A binder for this site on the DUF2218 domain-containing protein from Vogesella has to cover a largely helical surface on which leucine, alanine and valine lie among histidines, glutamines and charged side chains. The chemical problem is to bury the nonpolar atoms without leaving their polar neighbours cut off from both water and a partner. Every complex described here is modelled, and every binding outcome is a prediction rather than a measurement.

The target sequence is: MIHYHALVATPHAGTYLFKLCKHFARKVPVEFDAQRGQVCFPYGNCVLESDAAGLRLRSSGESLAQVQQVMAVLDSHLALITRQAPLQIVWQPD

The starting binder, a 66-residue helical minibinder, is: SEEAELAELRAILARVRERLARRIRNTVAELAAAGDEKGRREYEREMAYMMKRVFGFIDPRDFENQ

The two are predicted to dock like this:
């Protein structure tokens, strides 16, 4: 299992967590509350956490291509919901 | 206007797509430099398919009024 993580520094982490989890729940299994979400893609998983430092993301997949697909989905969806000043996710391997 | 908002969302998506394509090209170059030709071919095939799946099915209208 390959893991990547990121911290998106923002005062709006809770709002973004909610918007992302709400959008994904229309398509895949998601469990979330105000501070934490888990999105279960067919090809991997993403855990989202909101705290004072920002929006924390942890993506995982069985292969590099799979975890990069999870990351690409997160990259695109966050950019679309933050369109006024699109936030860029900087992923780092665990 | 709704058309202007949609054009803005499409432009954002195109920019994200281009950044991802650049990262894929960099990874391909690294695999080639390492002499891992089987790994490079498998990676390229998977990422071309991934690009189509991710960006072919995003509907920017889902993000209007956000």
């Amino acid at each position: 299992m390959i893991h990547y993580h990121a911290l998106v520094a923002t005062p709006h982490a809770g709002t973004y967590l909610f918007k992302l989890c709400k959008h994904f729940a229309r398509k895949v299994p998601v469990e979330f509350d105000a501070q934490r979400g888990q999105v279960c893609f067919p090809y991997g998983n993403c855990v989202l956490e909101s705290d004072a430092a920002g929006l924390r993301l942890r993506s995982s997949g069985e292969s590099l291509a799979q975890v990069q697909q999870v990351m690409a989905v997160l990259d695109s969806h966050l950019a679309l919901i933050t369109r006024q000043a699109p936030l860029q996710i900087v992923w780092q391997p665990d | 206007s709704e058309e202007a908002e949609l054009a803005e969302l499409r432009a954002i998506l195109a920019r994200v797509r281009e950044r991802l394509a650049r990262r894929i090209r960099n990874t391909v170059a690294e695999l080639a430099a390492a002499g891992d030709e089987k790994g490079r071919r498998e990676y390229e095939r998977e990422m071309a398919y991934m690009m189509k799946r991710v960006f072919g099915f995003i509907d920017p209208r889902d993000f209007e009024n956000q």

Each design is made from the reference, the best variant so far, and ranked against it. The starting binder is the first reference.

R19P is predicted to be unfavorable for binding the target. Binder R19, in helix 1, rests against target Q88, whereas proline finds no lasting partner, and the salt bridge from binder R23 to target D75 also goes. Proline lacks a backbone amide hydrogen, so it may disturb the helix as well as remove a contact. The reference stands.

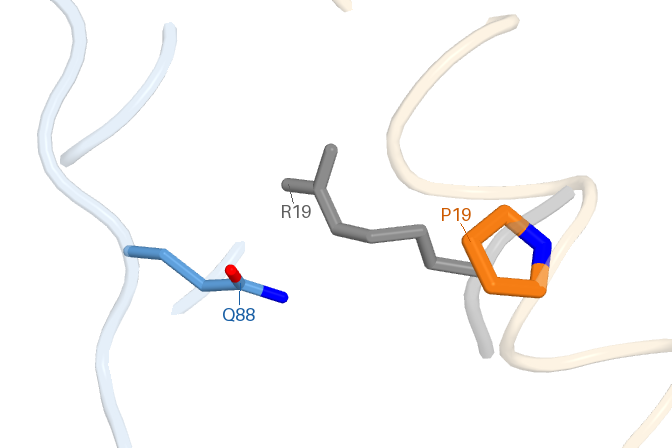
R19P beside target Q88, with the old side chain in gray, the new one in orange and target residues in blue. Dashes in these pictures mark polar contacts in a single prediction; only those that persist from model to model count as bonds in the text.

In the L9I+F63I variant, the modelled bond with the target is weaker than in the reference. At binder position 9, in helix 1, isoleucine keeps target L80 but loses R83. At position 63, in helix 3, it keeps target H23, H77 and L80 but loses I81. Binder E5 also stops lying against target R83, and a new salt bridge from binder D62 to target K27 does not compensate. Either isoleucine could be responsible, and neither is kept.

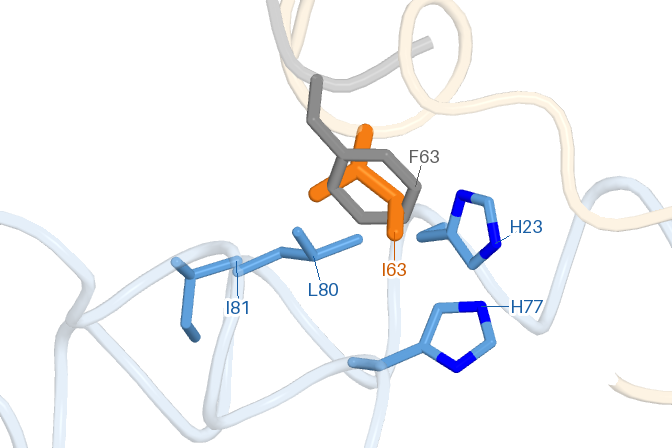
F63I among target H23, H77, L80 and I81.

R23Y, compared with the reference, is predicted to reduce affinity sharply. The arginine in binder helix 1 pairs with target D75, while tyrosine makes no persistent contact. The likely cost is giving up a complementary charge for a bulky neutral ring that finds nothing to rest on.

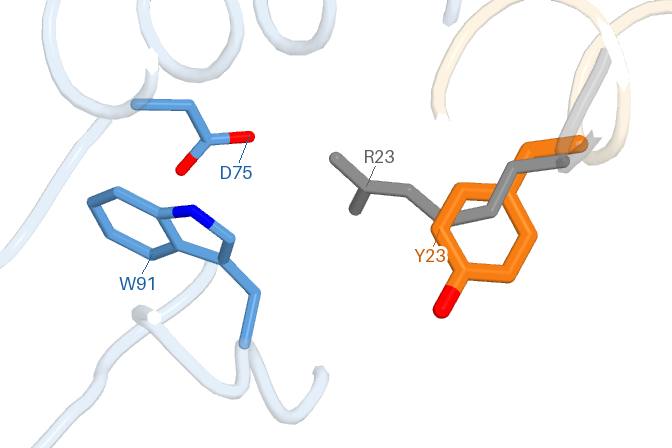
R23Y with target D75 and W91.

Following I58Q+N65E, computed affinity is roughly maintained. Both substitutions lie in binder loops. Glutamine gives up the contact of I58 with target H77, and position 65 goes from grazing target R83 to grazing K27. Binder R23 gains target Q68 and M71, perhaps offsetting lost packing of binder E5 and F63 against target R83 and I81, respectively. The reference is unchanged.

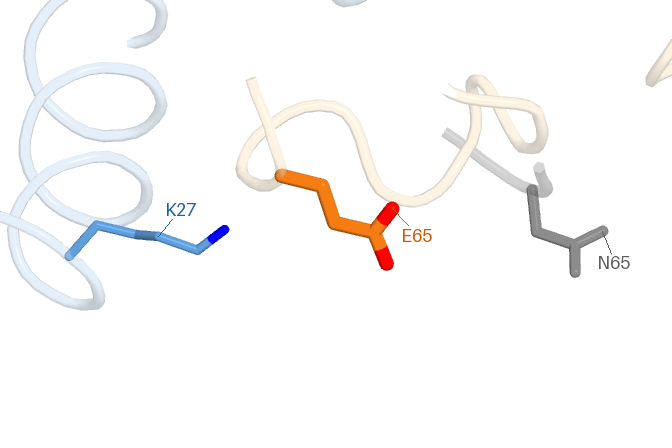
N65E near target K27, with the old binder laid onto the new pose.

Applied to this binder, F63N is predicted to be detrimental. The phenylalanine ring spans target H23, H77, L80 and I81, and asparagine retains only L80. A smaller, polar amide presumably covers this patch poorly.

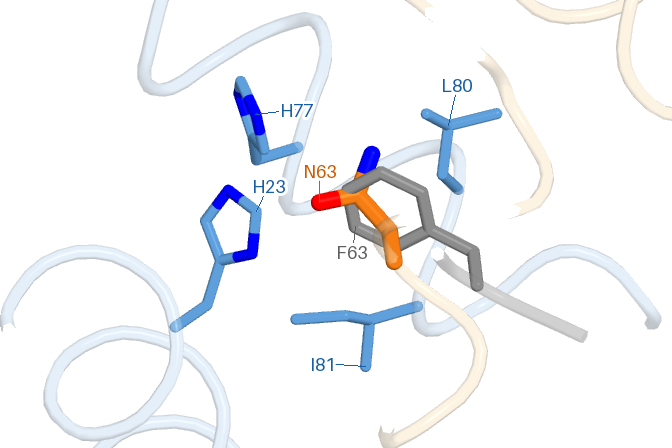
F63N with target H23, H77, L80 and I81.

R53L has essentially no effect on predicted binding. Binder R53, in helix 2, hydrogen-bonds to target Q69, which leucine only brushes. That bond seems to be worth little, as is common where water can compete, and the reference keeps its arginine.

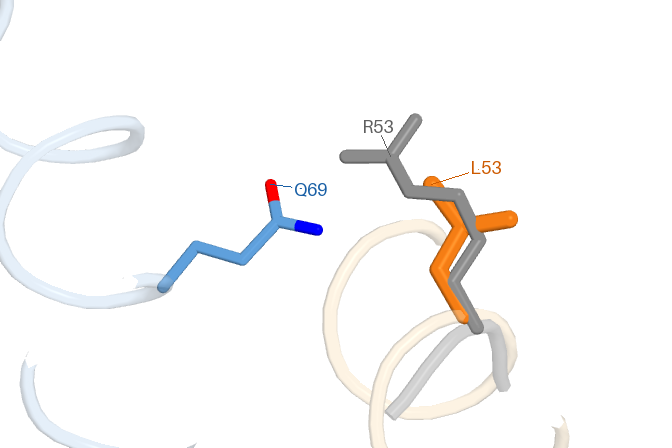
R53L beside target Q69.

The Y43A variant is modelled to bind about as strongly as the reference. Alanine removes a helix 2 ring that lies against target L64 and Q68 and hydrogen-bonds to the latter. Other binder residues appear to fill in: M47 meets target L64, while M50 touches target Q68 and R23 hydrogen-bonds to it. The substitution is not carried forward.

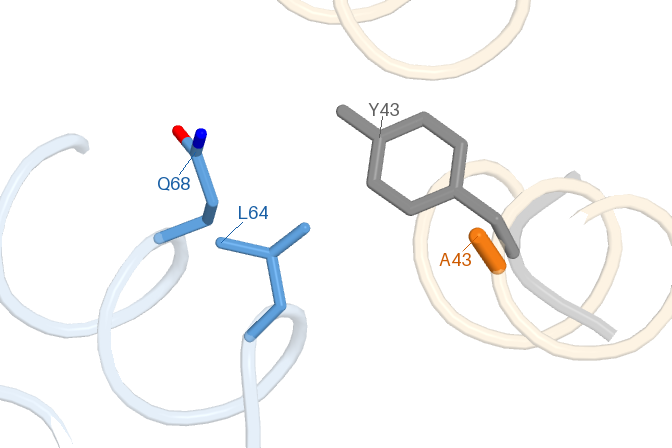
Y43A with target L64 and Q68.

E5M is predicted to enhance affinity relative to the reference. Binder E5, early in helix 1, both lies along target R83 and forms a salt bridge with it, and methionine keeps only the packing. Arginine offers a hydrocarbon stem as well as a charge, so methionine may use that surface without the cost of desolvating a carboxylate. This design becomes the reference.

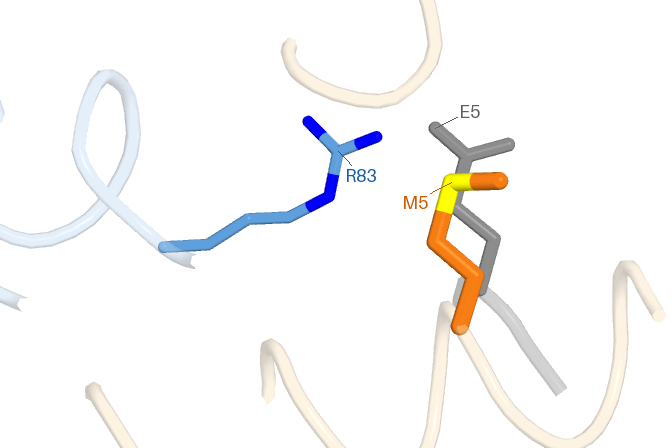
E5M beside target R83.

With L13Q, expected affinity decreases. Binder L13, in helix 1, sits against target L80, and glutamine holds no stable contact. Contacts shift elsewhere, with binder I12 trading target P86 for L80 and binder M50 leaving target A72. The simplest reading is that target L80 favors a nonpolar neighbour here, and the leucine stays.

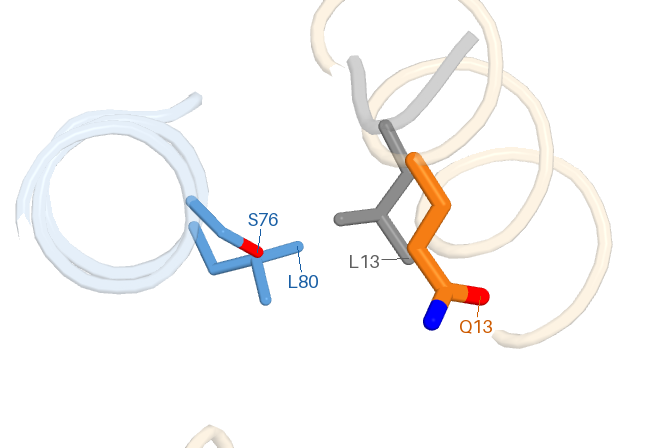
L13Q with target S76 and L80.

F63G is predicted to be severely detrimental to binding. Without a side chain, binder position 63 only skims target L80, I81 and R83. It loses the target histidines and the backbone hydrogen bond that F63 makes to target R83 in this reference. A new salt bridge from binder E8 to target R83 does not rescue the design, which probably suffers from both an uncovered patch and a looser helix 3.

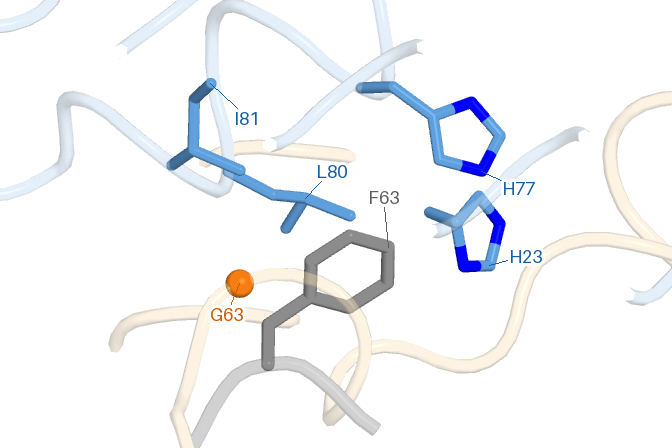
F63G among target H23, H77, L80 and I81.

F63L is computed to be unfavorable. Leucine still reaches target H23, H77 and L80, but misses I81 and the backbone hydrogen bond to R83. Binder M5 also leaves target R83, although binder E64 gains a salt bridge there. Hydrophobicity alone appears insufficient at position 63, where the breadth of the ring probably matters.

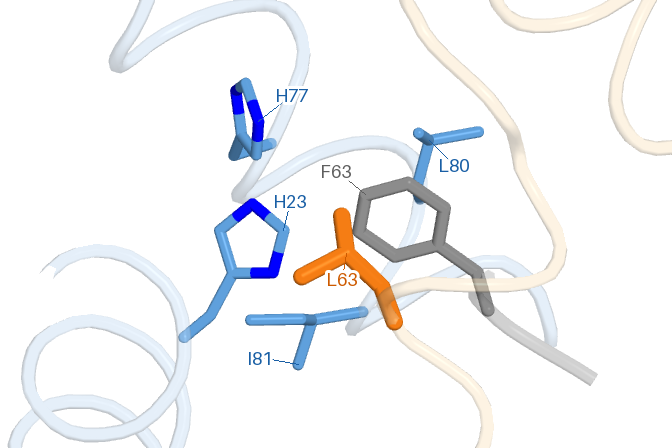
F63L with target H23, H77, L80 and I81.

In the I58V+Q66D variant, the predicted bond with the target is stronger than in the reference. Valine preserves the binder loop's contact with target H77. At the binder's C-terminus, a glutamine that merely grazes target K19 and I81 becomes an aspartate that rests against H23 and hydrogen-bonds to it. Binder I12 gains target L80 and binder V54 gains target Q69 and A72, while binder Y43 draws away from its partners. The new hydrogen bond is an attractive explanation, but neither substitution is tested alone. Both enter the reference.

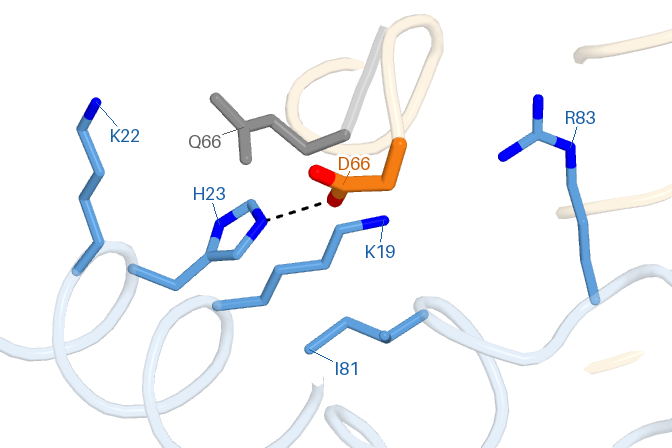
Q66D with target K19, K22, H23, I81 and R83.

Against this reference, F57I+F63M is predicted to reduce affinity greatly. Binder F57, in helix 2, nestles among target F24, K27, F41, V73 and H77, with a backbone hydrogen bond to K27. Isoleucine keeps just a glancing contact with that lysine. Methionine at 63 retains the ring's packing partners but loses the backbone hydrogen bond to target R83. The contacts point toward position 57, though the pair cannot apportion the loss.

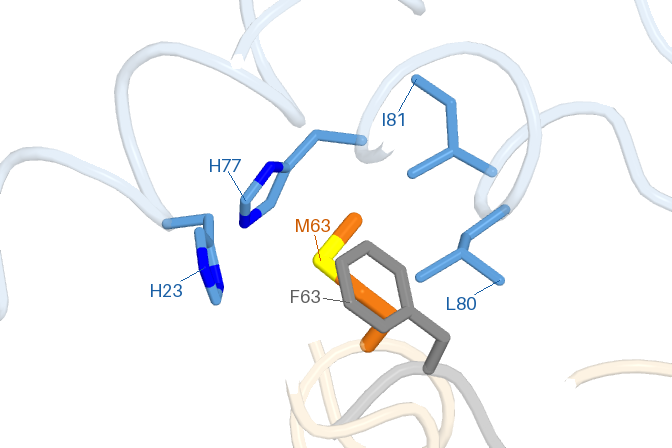
F63M among target H23, H77, L80 and I81.

Following F63S, modelled affinity decreases steeply. Serine holds only target L80, and the losses elsewhere include the hydrogen bond from binder D66 to target H23. Like glycine, serine is probably far too small to cover this patch, so phenylalanine remains.

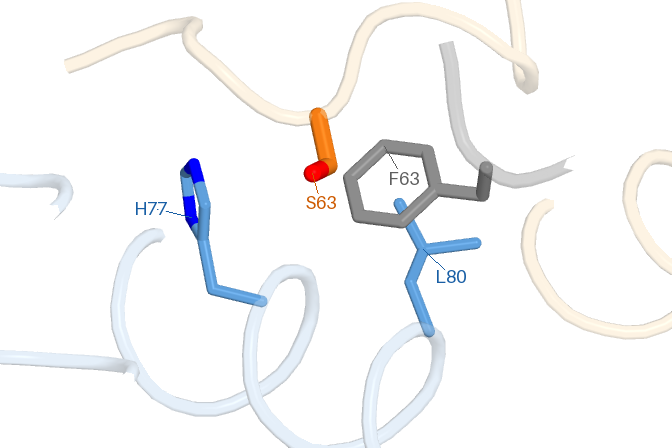
F63S with target H77 and L80, the old binder laid onto the new pose.

Y43S is predicted to be about neutral for binding. In this reference binder Y43 only brushes target Q68, so little is lost when serine makes no regular contact. Binder M47 and M50 pick up target L64 and Q68, as they do with alanine, suggesting that the ring is dispensable. The reference stays as it is.

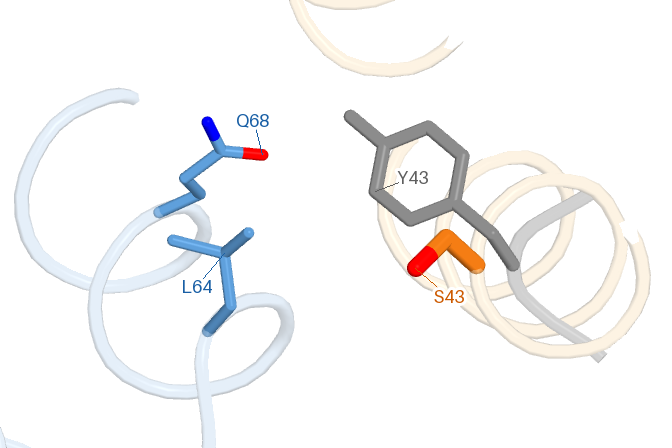
Y43S with target L64 and Q68.

E64V is favorable for computed binding. Glutamate and valine alike make only marginal contact with target R83 from this position in binder helix 3, so the contacts do not explain the gain. The valine is carried forward.

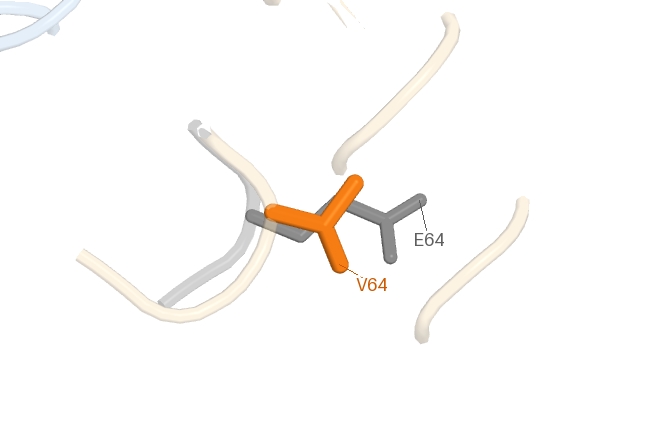
E64V, with no target residue close enough to be drawn.

The V58N variant is expected to bind more weakly than the reference. The binder's loop valine lies against target S76 and H77. Asparagine exchanges that packing for a hydrogen bond to S76, and binder V54 loses target Q69. Nonpolar contact seems the better bargain here, although the neutral I58Q+N65E design shows that a polar residue can be tolerated in another setting. Valine is retained.

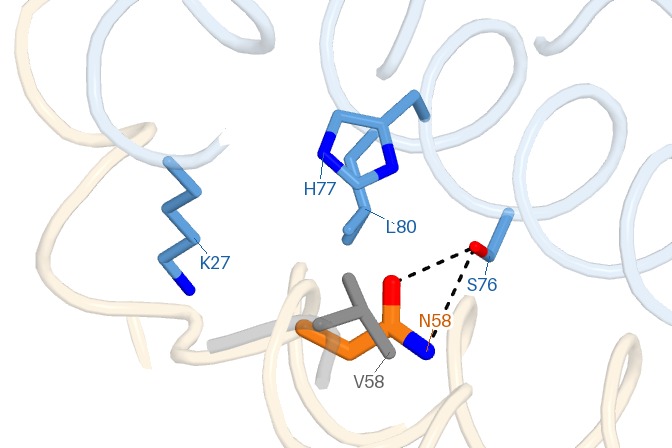
V58N with target K27, S76, H77 and L80.

M47A, compared with the reference, is predicted to enhance affinity. Methionine in binder helix 2 leans on target A65, which alanine scarcely reaches. Meanwhile L20, R23 and T27 of binder helix 1 gain target A72, Q68 and L64, respectively, and binder D62 loses its salt bridge to target K27. Less bulk may let helix 1 settle closer, but the same contacts appear with V58N, so they cannot be the whole explanation. This design becomes the reference.

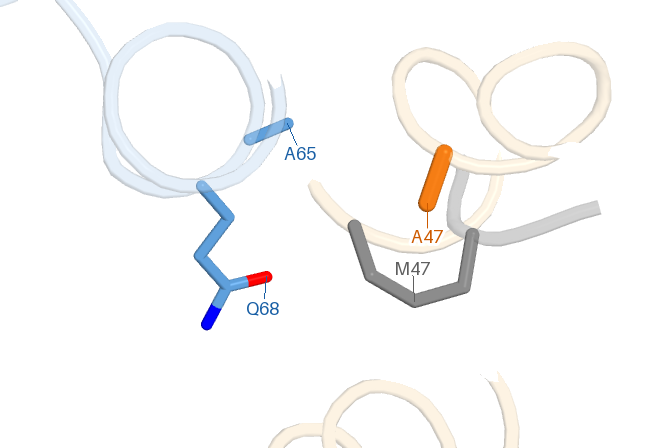
M47A with target A65 and Q68.

The best design overall is E5M+M47A+I58V+E64V+Q66D. It is predicted to bind far better than the starting binder, and its interface is modelled with confidence.

Its sequence is: SEEAMLAELRAILARVRERLARRIRNTVAELAAAGDEKGRREYEREAAYMMKRVFGFVDPRDFVND

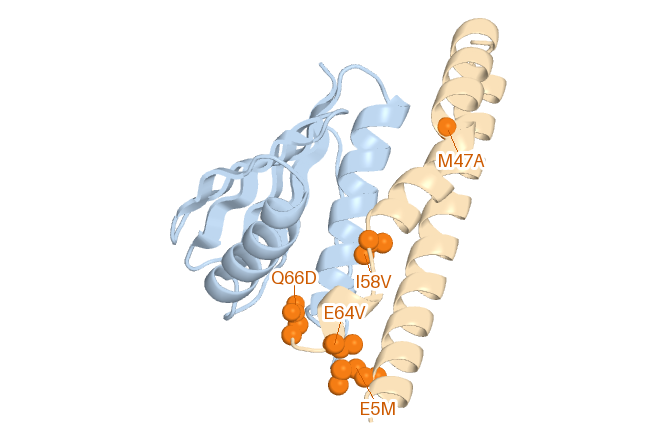
The whole final complex, with the target in pale blue, the binder in pale orange and the side chains that differ from the start as orange spheres.

The predictions favor a binder that covers the target around H23, H77, L80 and I81 with well-fitted nonpolar side chains. Phenylalanine at binder position 63 is the clearest preference: every design replacing it fares worse, and among single substitutions the smallest residues cost most. Binder F57 appears to be a second aromatic anchor, near target F24 and F41, and binder L9 and L13 both meet target L80, though positions 9 and 57 are tested only in pairs. Methionine suits binder position 5 beside target R83, and valine at 58 is favored together with aspartate at 66.

Arginine is preferred to tyrosine at binder position 23, although in the best design it lies against target Q68 rather than pairing with D75. Alanine at binder position 47 and valine at 64 are favored for less clear reasons, while positions 43 and 53 tolerate losing their hydrogen-bonding side chains. The predictions argue against proline at 19 within helix 1, polar amides in place of binder L13 or V58, and giving up the ring at 63.